Nanobody design against UPF0102 protein BN582_00935

The starting design is a nanobody (VHH) that sits across a helix and neighboring strands and loops of its target, UPF0102 protein BN582_00935 from Eubacteriales. All structures and binding outcomes here are computed predictions, not measurements.

Target sequence: MKSQAKGKLGECIARIYLRLHLYKILEKNFRTNTGEIDIIAKKGETIVFVEVKFRTNTEKGLPREAVNYRKQKHIQNTALCYLKYKNCMESDIRFDVIEILNFKITHIKNAF

Starting nanobody: EVQLVESGGGLVQAGGSLRLSCVASGIDIGYVKMAWYRQPPGNERDWVATIKGSTTKYADSVKGRFTVSRDNAKNTLYLQMNSLEPEDTATYYCWDRLYNIWGQGTLVTVSS

Co-folded model of the target and the binder:
Amino acid sequence: MKSQAKGKLGECIARIYLRLHLYKILEKNFRTNTGEIDIIAKKGETIVFVEVKFRTNTEKGLPREAVNYRKQKHIQNTALCYLKYKNCMESDIRFDVIEILNFKITHIKNAF
Amino acid sequence: EVQLVESGGGLVQAGGSLRLSCVASGIDIGYVKMAWYRQPPGNERDWVATIKGSTTKYADSVKGRFTVSRDNAKNTLYLQMNSLEPEDTATYYCWDRLYNIWGQGTLVTVSS
């Protein structure tokens, strides 16, 4: 499966997972000149910015590899744009990672 | 680049008062969650106070003595410390939730 198709499948799986866990999906693939956020969701009063990492069985290694510093900064800057755009700067915020390995989901809350 | 710079620490006698400042630069973070932490000599970093919008929360050990506030025009976070005790001796750090960054810290020493 091509890398782009795997990425879109992973994001779809992650959104289903989040909805099943009572998250409200606010945005998907929210993009600005500072970067992109795969999923923006809400749980209670907390706005959750989610990075999705997709892997297959043929990739031996830890599915929990941290989001690198440059990617973290892009997500954080883009999250600020979202918060300003929606006038919700006072909201609680969280940055999560959802790792998908062969349809097995690991949700890492407060990943950064 | 977002940067936090603490100041206002120093030597003060028990029962005294001190006001710490944390100047944020590189971003307007007036409503984003910020906090004060402190690290007593030889000990772990402890949470002191949090501000998010107009909402403040305090560790039990400082309630009634410490007040956190924010001046959005100066992009500065304050910690007013009254009725200081020797147990308040620590390096005080400010922290920003959005970028998950810490300042360099400012040392407060309370003598008996």

Numbering is sequential along each chain and follows no antibody scheme. In the binder's CDR3, Arg97 lies against the target's strands, Tyr99 against the helix, and Leu98 against both. Tyr31 of CDR1 and Lys52 of CDR2 meet the target loop running from Met89 to Asp92. Each variant is built on, and compared with, the best design so far, called the reference.

1. I27L+G53D changes Ile27 in CDR1, which has no consistent target contact, and Gly53 in CDR2, which grazes target Glu90. With both swaps applied, predicted binding is greatly reduced. No reliable pose emerges. An aspartate near Glu90 may be repelled, though the pair leaves the cause open.

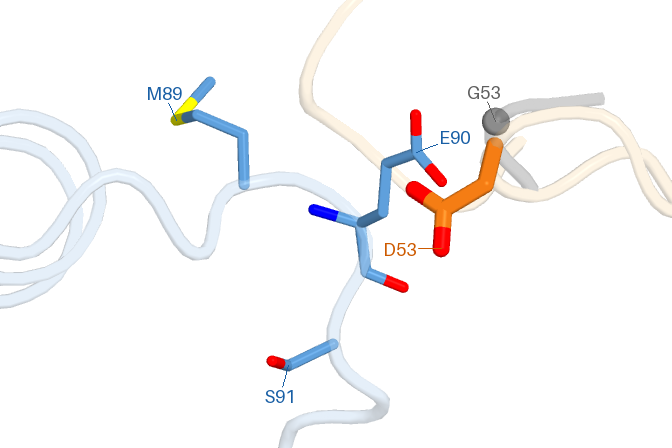
G53D overlaid on the reference pose, with the old residue gray, the new one orange, and target Met89, Glu90 and Ser91 blue. In every panel, a dashed line is a polar contact in that particular model; some don't hold up in repeat predictions, and the text doesn't count them.

2. Y31H+R97S replaces Tyr31, which rests on target Met89, and Arg97, which lies against target Ile93 and Phe95 and hydrogen-bonds to the Phe112 backbone. Carrying these swaps, the binder is expected to attach far less firmly. Its placement is uncertain. Serine is probably too short to keep arginine's contacts, but the histidine may also matter.

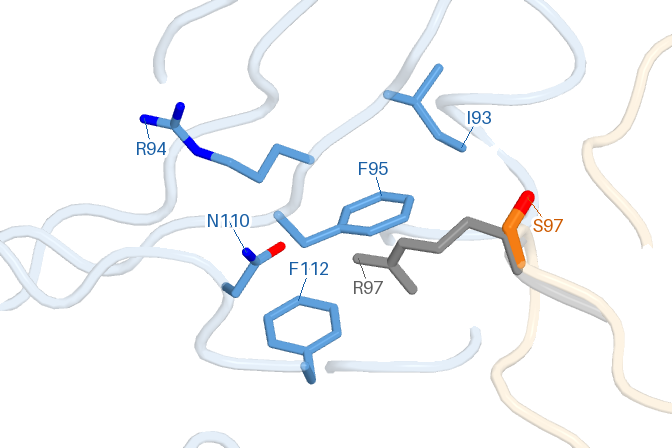
R97S overlaid on the reference pose, beside target Ile93, Phe95 and Phe112.

3. I27V shortens Ile27, a CDR1 residue with no stable hold on the target. For this variant, the computed strength of binding stays about the same, and the swap is not kept. Val27 also makes no lasting contact, which probably explains the tolerance despite small shifts elsewhere in the interface.

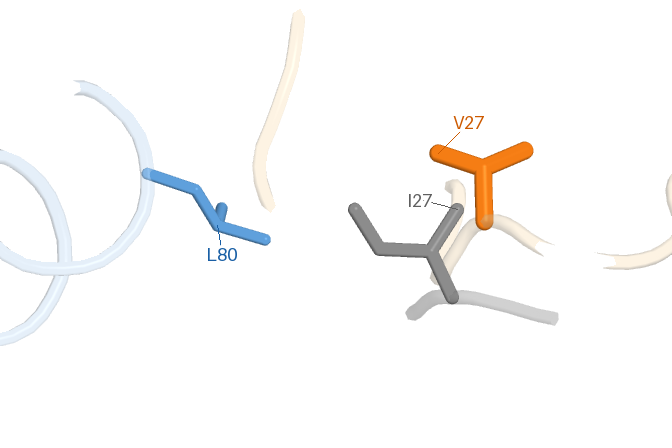
I27V, shown with target Leu80.

4. Y31D+R97A removes the ring on target Met89 and the arginine that reaches target Ile93, Phe95 and Phe112. The predicted affinity falls far below that of the reference. There is no dependable pose to inspect. Alanine lacks arginine's reach, and aspartate plausibly suits neither the nonpolar methionine nor its acidic neighbor Glu90.

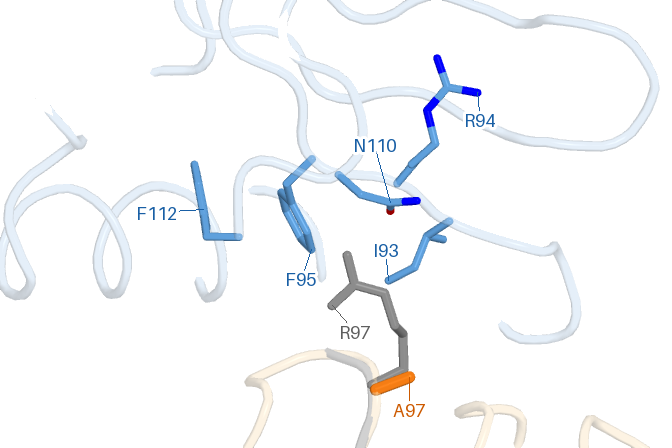
R97A overlaid on the reference pose, near target Ile93, Phe95 and Phe112.

5. L98P alters CDR3's Leu98, which nestles against target Gln76, Leu80, Ile93 and Phe95 and hydrogen-bonds to Gln76 through its own backbone. With L98P applied, modelled binding drops sharply. The binder finds no clear position. Proline likely covers less of this hydrophobic patch and may distort the loop.

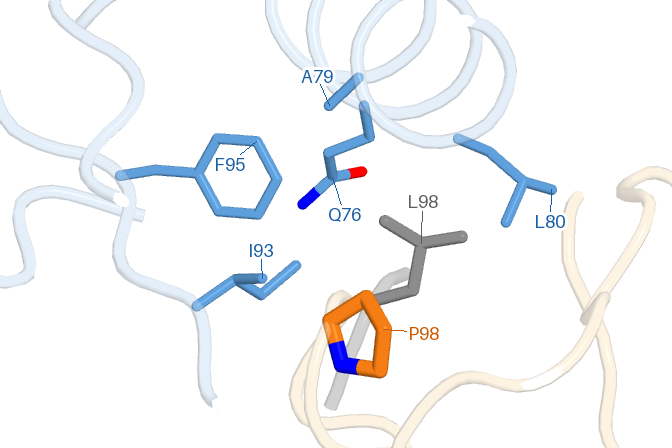
L98P among target Gln76, Leu80, Ile93 and Phe95.

6. L98Y puts an aromatic ring in place of the same leucine, between target Leu80 on the helix and Ile93 and Phe95 on the strand. Carrying L98Y, the binder is predicted to hold much less firmly. No convincing complex forms, perhaps because tyrosine is too bulky, or its tip too polar, for this space.

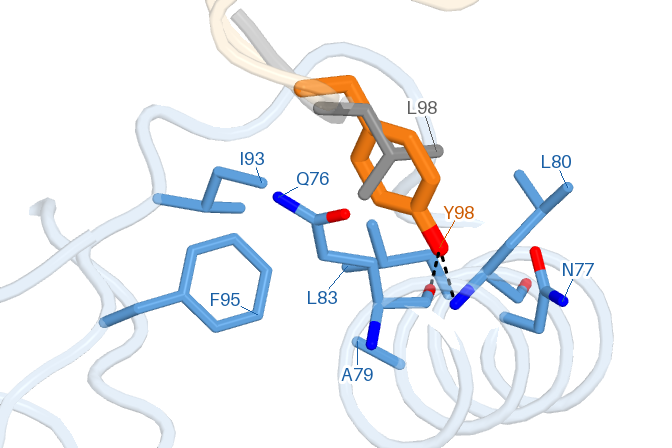
L98Y with target Gln76, Leu80, Leu83, Ile93 and Phe95.

7. I27F+Y99L changes Ile27, outside the interface, and Tyr99, which leans on target Lys73 and Gln76 and hydrogen-bonds to Gln76 and Asn77. For this variant, the expected strength of binding shrinks greatly. The pose is unresolved. Losing the ring on the helix could be responsible, as could crowding within CDR1.

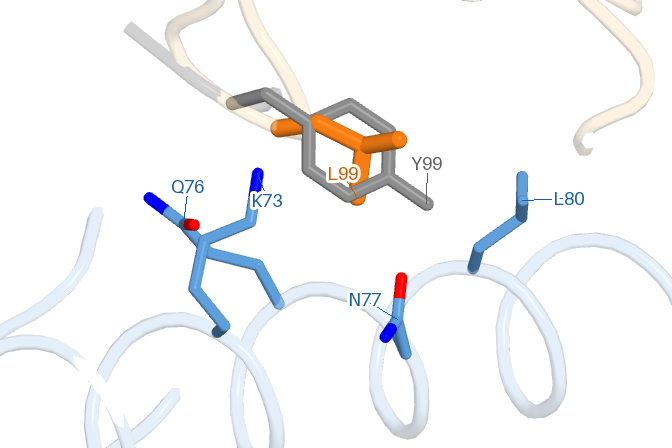
Y99L beside target Lys73, Gln76 and Asn77.

8. Y31N exchanges only the CDR1 tyrosine that rests on target Met89. The computed affinity conferred by Y31N trails that of the reference by a wide margin. The binder cannot be placed reliably, which suggests that a small amide is a poor substitute for a ring against methionine.

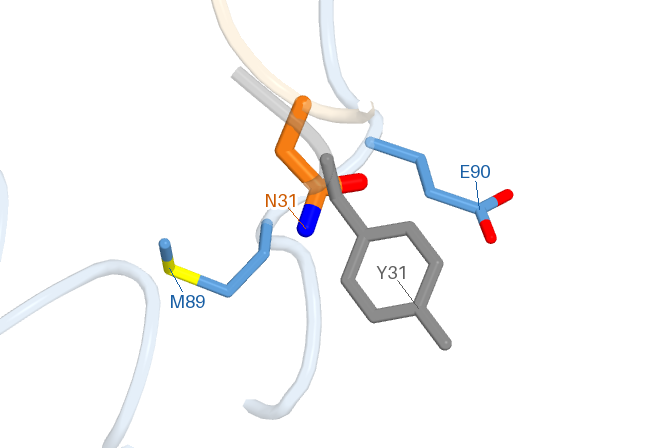
Y31N next to target Met89 and Glu90.

9. Y99F removes the hydroxyl from Tyr99, which touches target Lys73 and Gln76 and hydrogen-bonds to Asn77 and, through its backbone, to Gln76. With Y99F applied, predicted binding is enhanced, and this variant becomes the reference. Phe99 lies against target Gln76 and Asn77 without those hydrogen bonds. Binder Tyr31 gains contact with target Leu83, Lys84 and Asn87, while binder Arg97 leaves target Phe95. The plain ring may let the nanobody settle more closely along the helix.

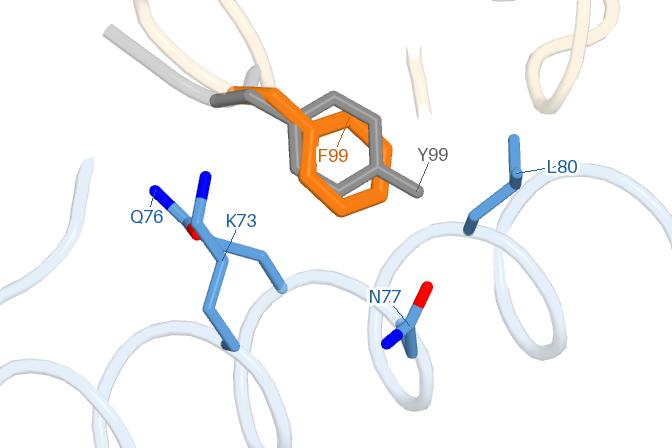
Y99F with target Lys73, Gln76, Asn77 and Leu80.

10. R97M replaces Arg97, which now touches target Ile93 and still bonds to the Phe112 backbone. Carrying R97M, the binder is expected to attach much more weakly. No trustworthy pose results. Methionine is long but uncharged and its side chain donates no hydrogen bond, so arginine's polar tip appears important.

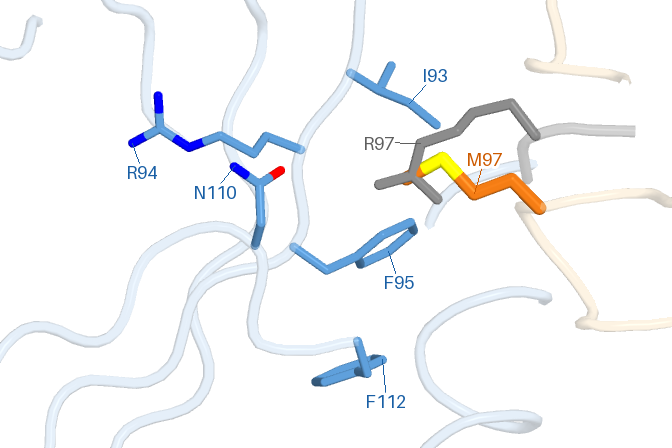
R97M near target Ile93, Phe95 and Phe112.

11. F99L trades the ring lying on target Gln76 and Asn77 for a branched side chain. For this variant, the modelled strength of binding falls steeply. The complex is poorly defined. Hydrophobicity alone seems insufficient here, and a broad, flat face probably fits these amide side chains better.

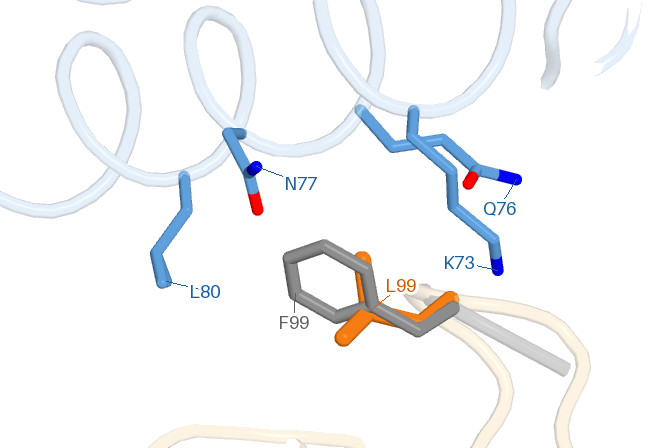
F99L beside target Gln76 and Asn77.

12. Y31W+L98R changes Tyr31, which contacts target Leu83, Lys84 and Met89 and hydrogen-bonds to Asn87, and Leu98, seated on target Leu80, Ile93 and Phe95. The predicted affinity lags far behind that of the reference. No settled pose appears. Burying a charge in the hydrophobic patch is a likely cost, so tryptophan's own effect is unknown.

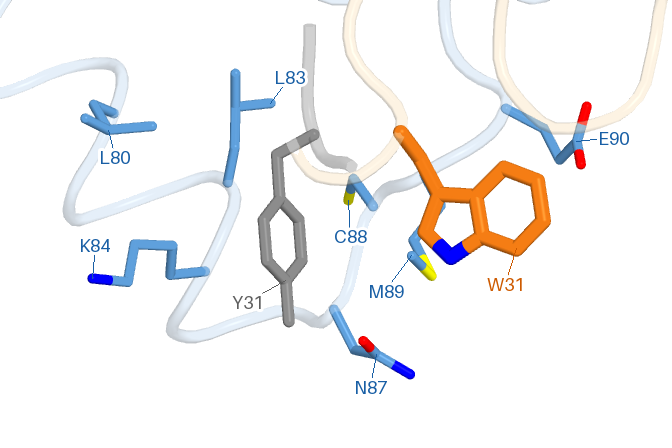
Y31W overlaid on the reference pose, with target Leu83, Lys84, Asn87 and Met89.

13. L98A cuts the leucine on target Leu80, Ile93 and Phe95 back to a methyl group. With L98A applied, computed binding is greatly reduced, and the binder's position becomes uncertain. Alanine could still make the backbone bond to target Gln76, so the lost nonpolar bulk is the likelier cause.

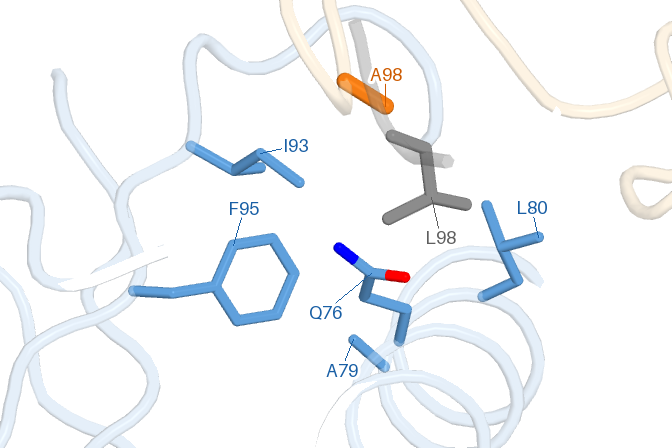
L98A facing target Leu80, Ile93 and Phe95.

14. L98H+F99H replaces both the leucine on the target's hydrophobic patch and the phenylalanine on target Gln76 and Asn77. Carrying two histidines, the binder is predicted to attach far less firmly. It has no reliable placement. Imidazole may be too polar at either position or both.

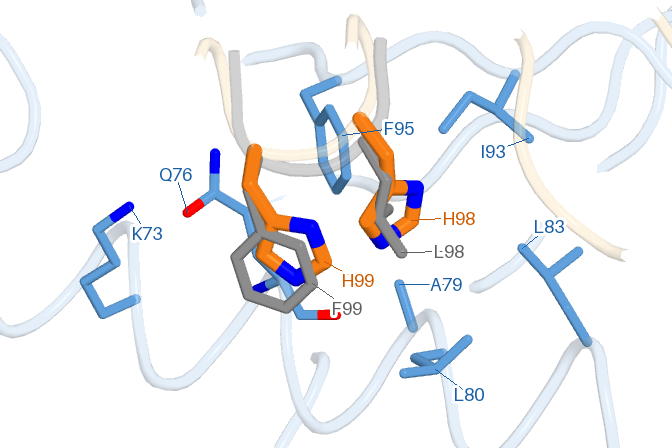
L98H+F99H overlaid on the reference pose, with target Gln76, Leu80, Ile93 and Phe95.

15. V32I+R97W changes Val32 in CDR1, which brushes target Leu80, and Arg97, which engages target Ile93 and Phe112. For this variant, the expected strength of binding shrinks severely. No clear pose is found. Tryptophan probably cannot reproduce arginine's charge and backbone bond, although the two swaps are not separated here.

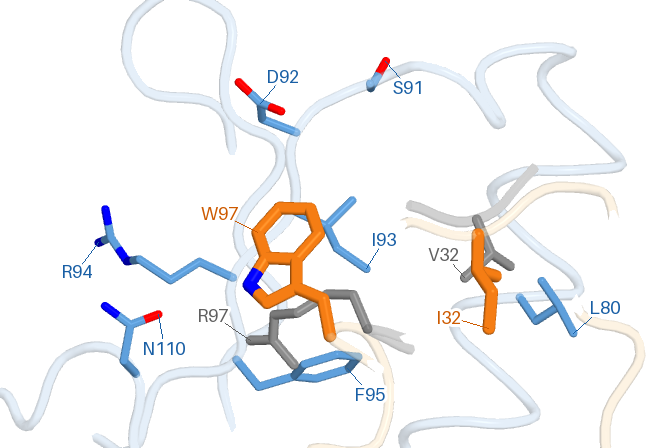
V32I+R97W with target Leu80, Asp92, Ile93 and Phe95.

16. V32I alone enlarges the valine that skims target Leu80. The modelled affinity conferred by V32I trails that of the reference, though by less than when R97W accompanies it. Ile32 only brushes target Leu80 and Met89. Binder Phe99 gains contact with target Lys73 and a backbone bond to Gln76, but binder Tyr31 leaves target Leu83 and Asn87, and binder Gly53 loses its backbone bond to target Met89. The added bulk may nudge CDR1 and CDR2 out of place.

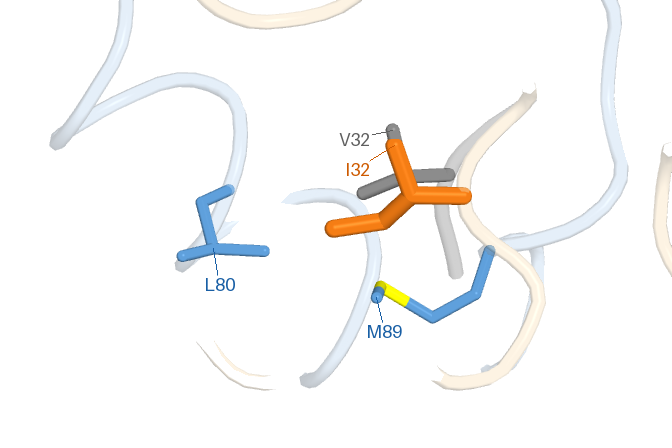
V32I near target Leu80 and Met89.

17. K52N+F99Y replaces Lys52, which lies along target Glu90 and forms a salt bridge with Asp92, and restores the hydroxyl to the ring on target Gln76 and Asn77. With both applied, predicted binding is reduced. Asn52 bonds to the target's Glu90 backbone, Tyr99 bonds to target Asn77, and binder Lys33 takes over the salt bridge. Binder Tyr31 loses target Leu83 and Asn87, and binder Ser54 loses a backbone bond to target Glu90. Undoing Y99F plausibly explains part of the decline, leaving asparagine's role unclear.

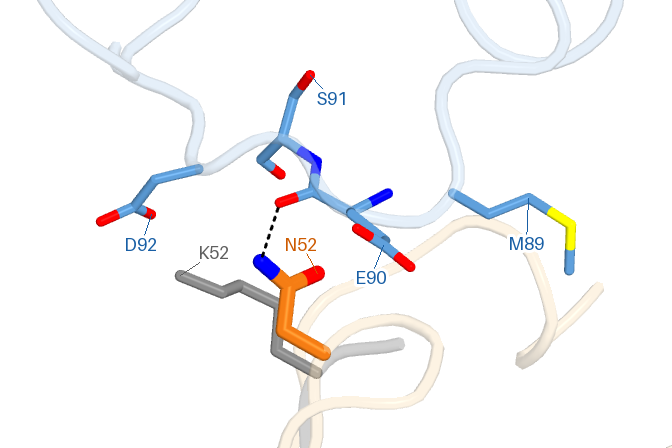
K52N beside target Glu90 and Asp92.

18. V32I+K52R changes the valine at the edge of target Leu80 and the lysine on target Glu90 and Asp92. Carrying both, the binder is predicted to attach more firmly, and this variant becomes the reference. Arg52 lies along both acidic residues and bonds to the Glu90 backbone, binder Lys33 forms the salt bridge with Asp92, and Ile32 grazes target Met89. Binder Tyr31 trades target Leu83, Lys84 and Asn87 for Glu90, and binder Phe99 gains a backbone bond to target Gln76. Since V32I alone is unfavorable, arginine's fit to the acidic loop probably drives the gain, though the swaps may depend on each other.

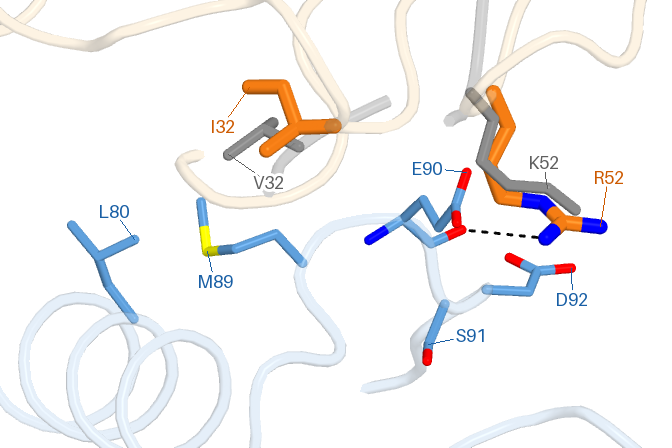
V32I+K52R with target Leu80, Met89, Glu90 and Asp92.

The best design overall is V32I+K52R+Y99F. Its predicted binding is far better than that of the starting design, and its interface is modelled with moderate confidence.

Final nanobody: EVQLVESGGGLVQAGGSLRLSCVASGIDIGYIKMAWYRQPPGNERDWVATIRGSTTKYADSVKGRFTVSRDNAKNTLYLQMNSLEPEDTATYYCWDRLFNIWGQGTLVTVSS

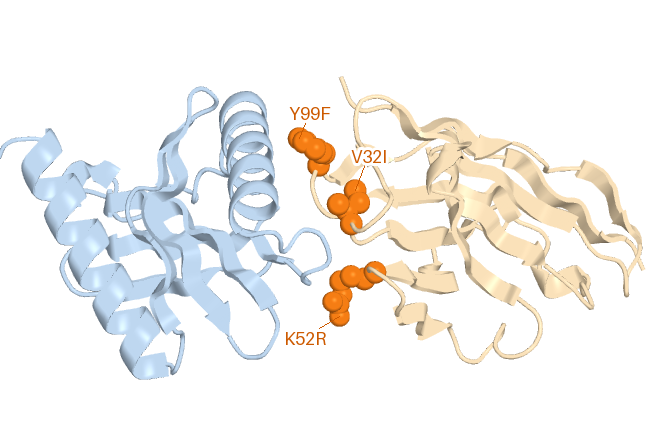
The whole final complex, with the target pale blue, the binder pale orange, and side chains that differ from the start as orange spheres.

Against this target, the predictions favor a CDR3 with arginine at 97 to reach the target's Ile93 and Phe112 backbone, and leucine at 98 to fit the patch of target Leu80, Ile93 and Phe95. Position 99 does best with an aromatic ring against target Gln76 and Asn77, phenylalanine ahead of tyrosine. Along the target's loop, they favor binder Tyr31 on Met89 and positive side chains facing Glu90 and Asp92, supplied by binder Lys33 and Arg52. Lys33 is never varied, and Arg52 is tested only with Ile32.

The predictions argue against replacing binder Arg97, putting a smaller, bulkier or backbone-restricting residue at 98, giving up the ring at 31 or 99, or enlarging position 32 on its own. Polar residues at 98 and acidic ones near target Glu90 also look unfavorable, though that evidence comes only from paired swaps.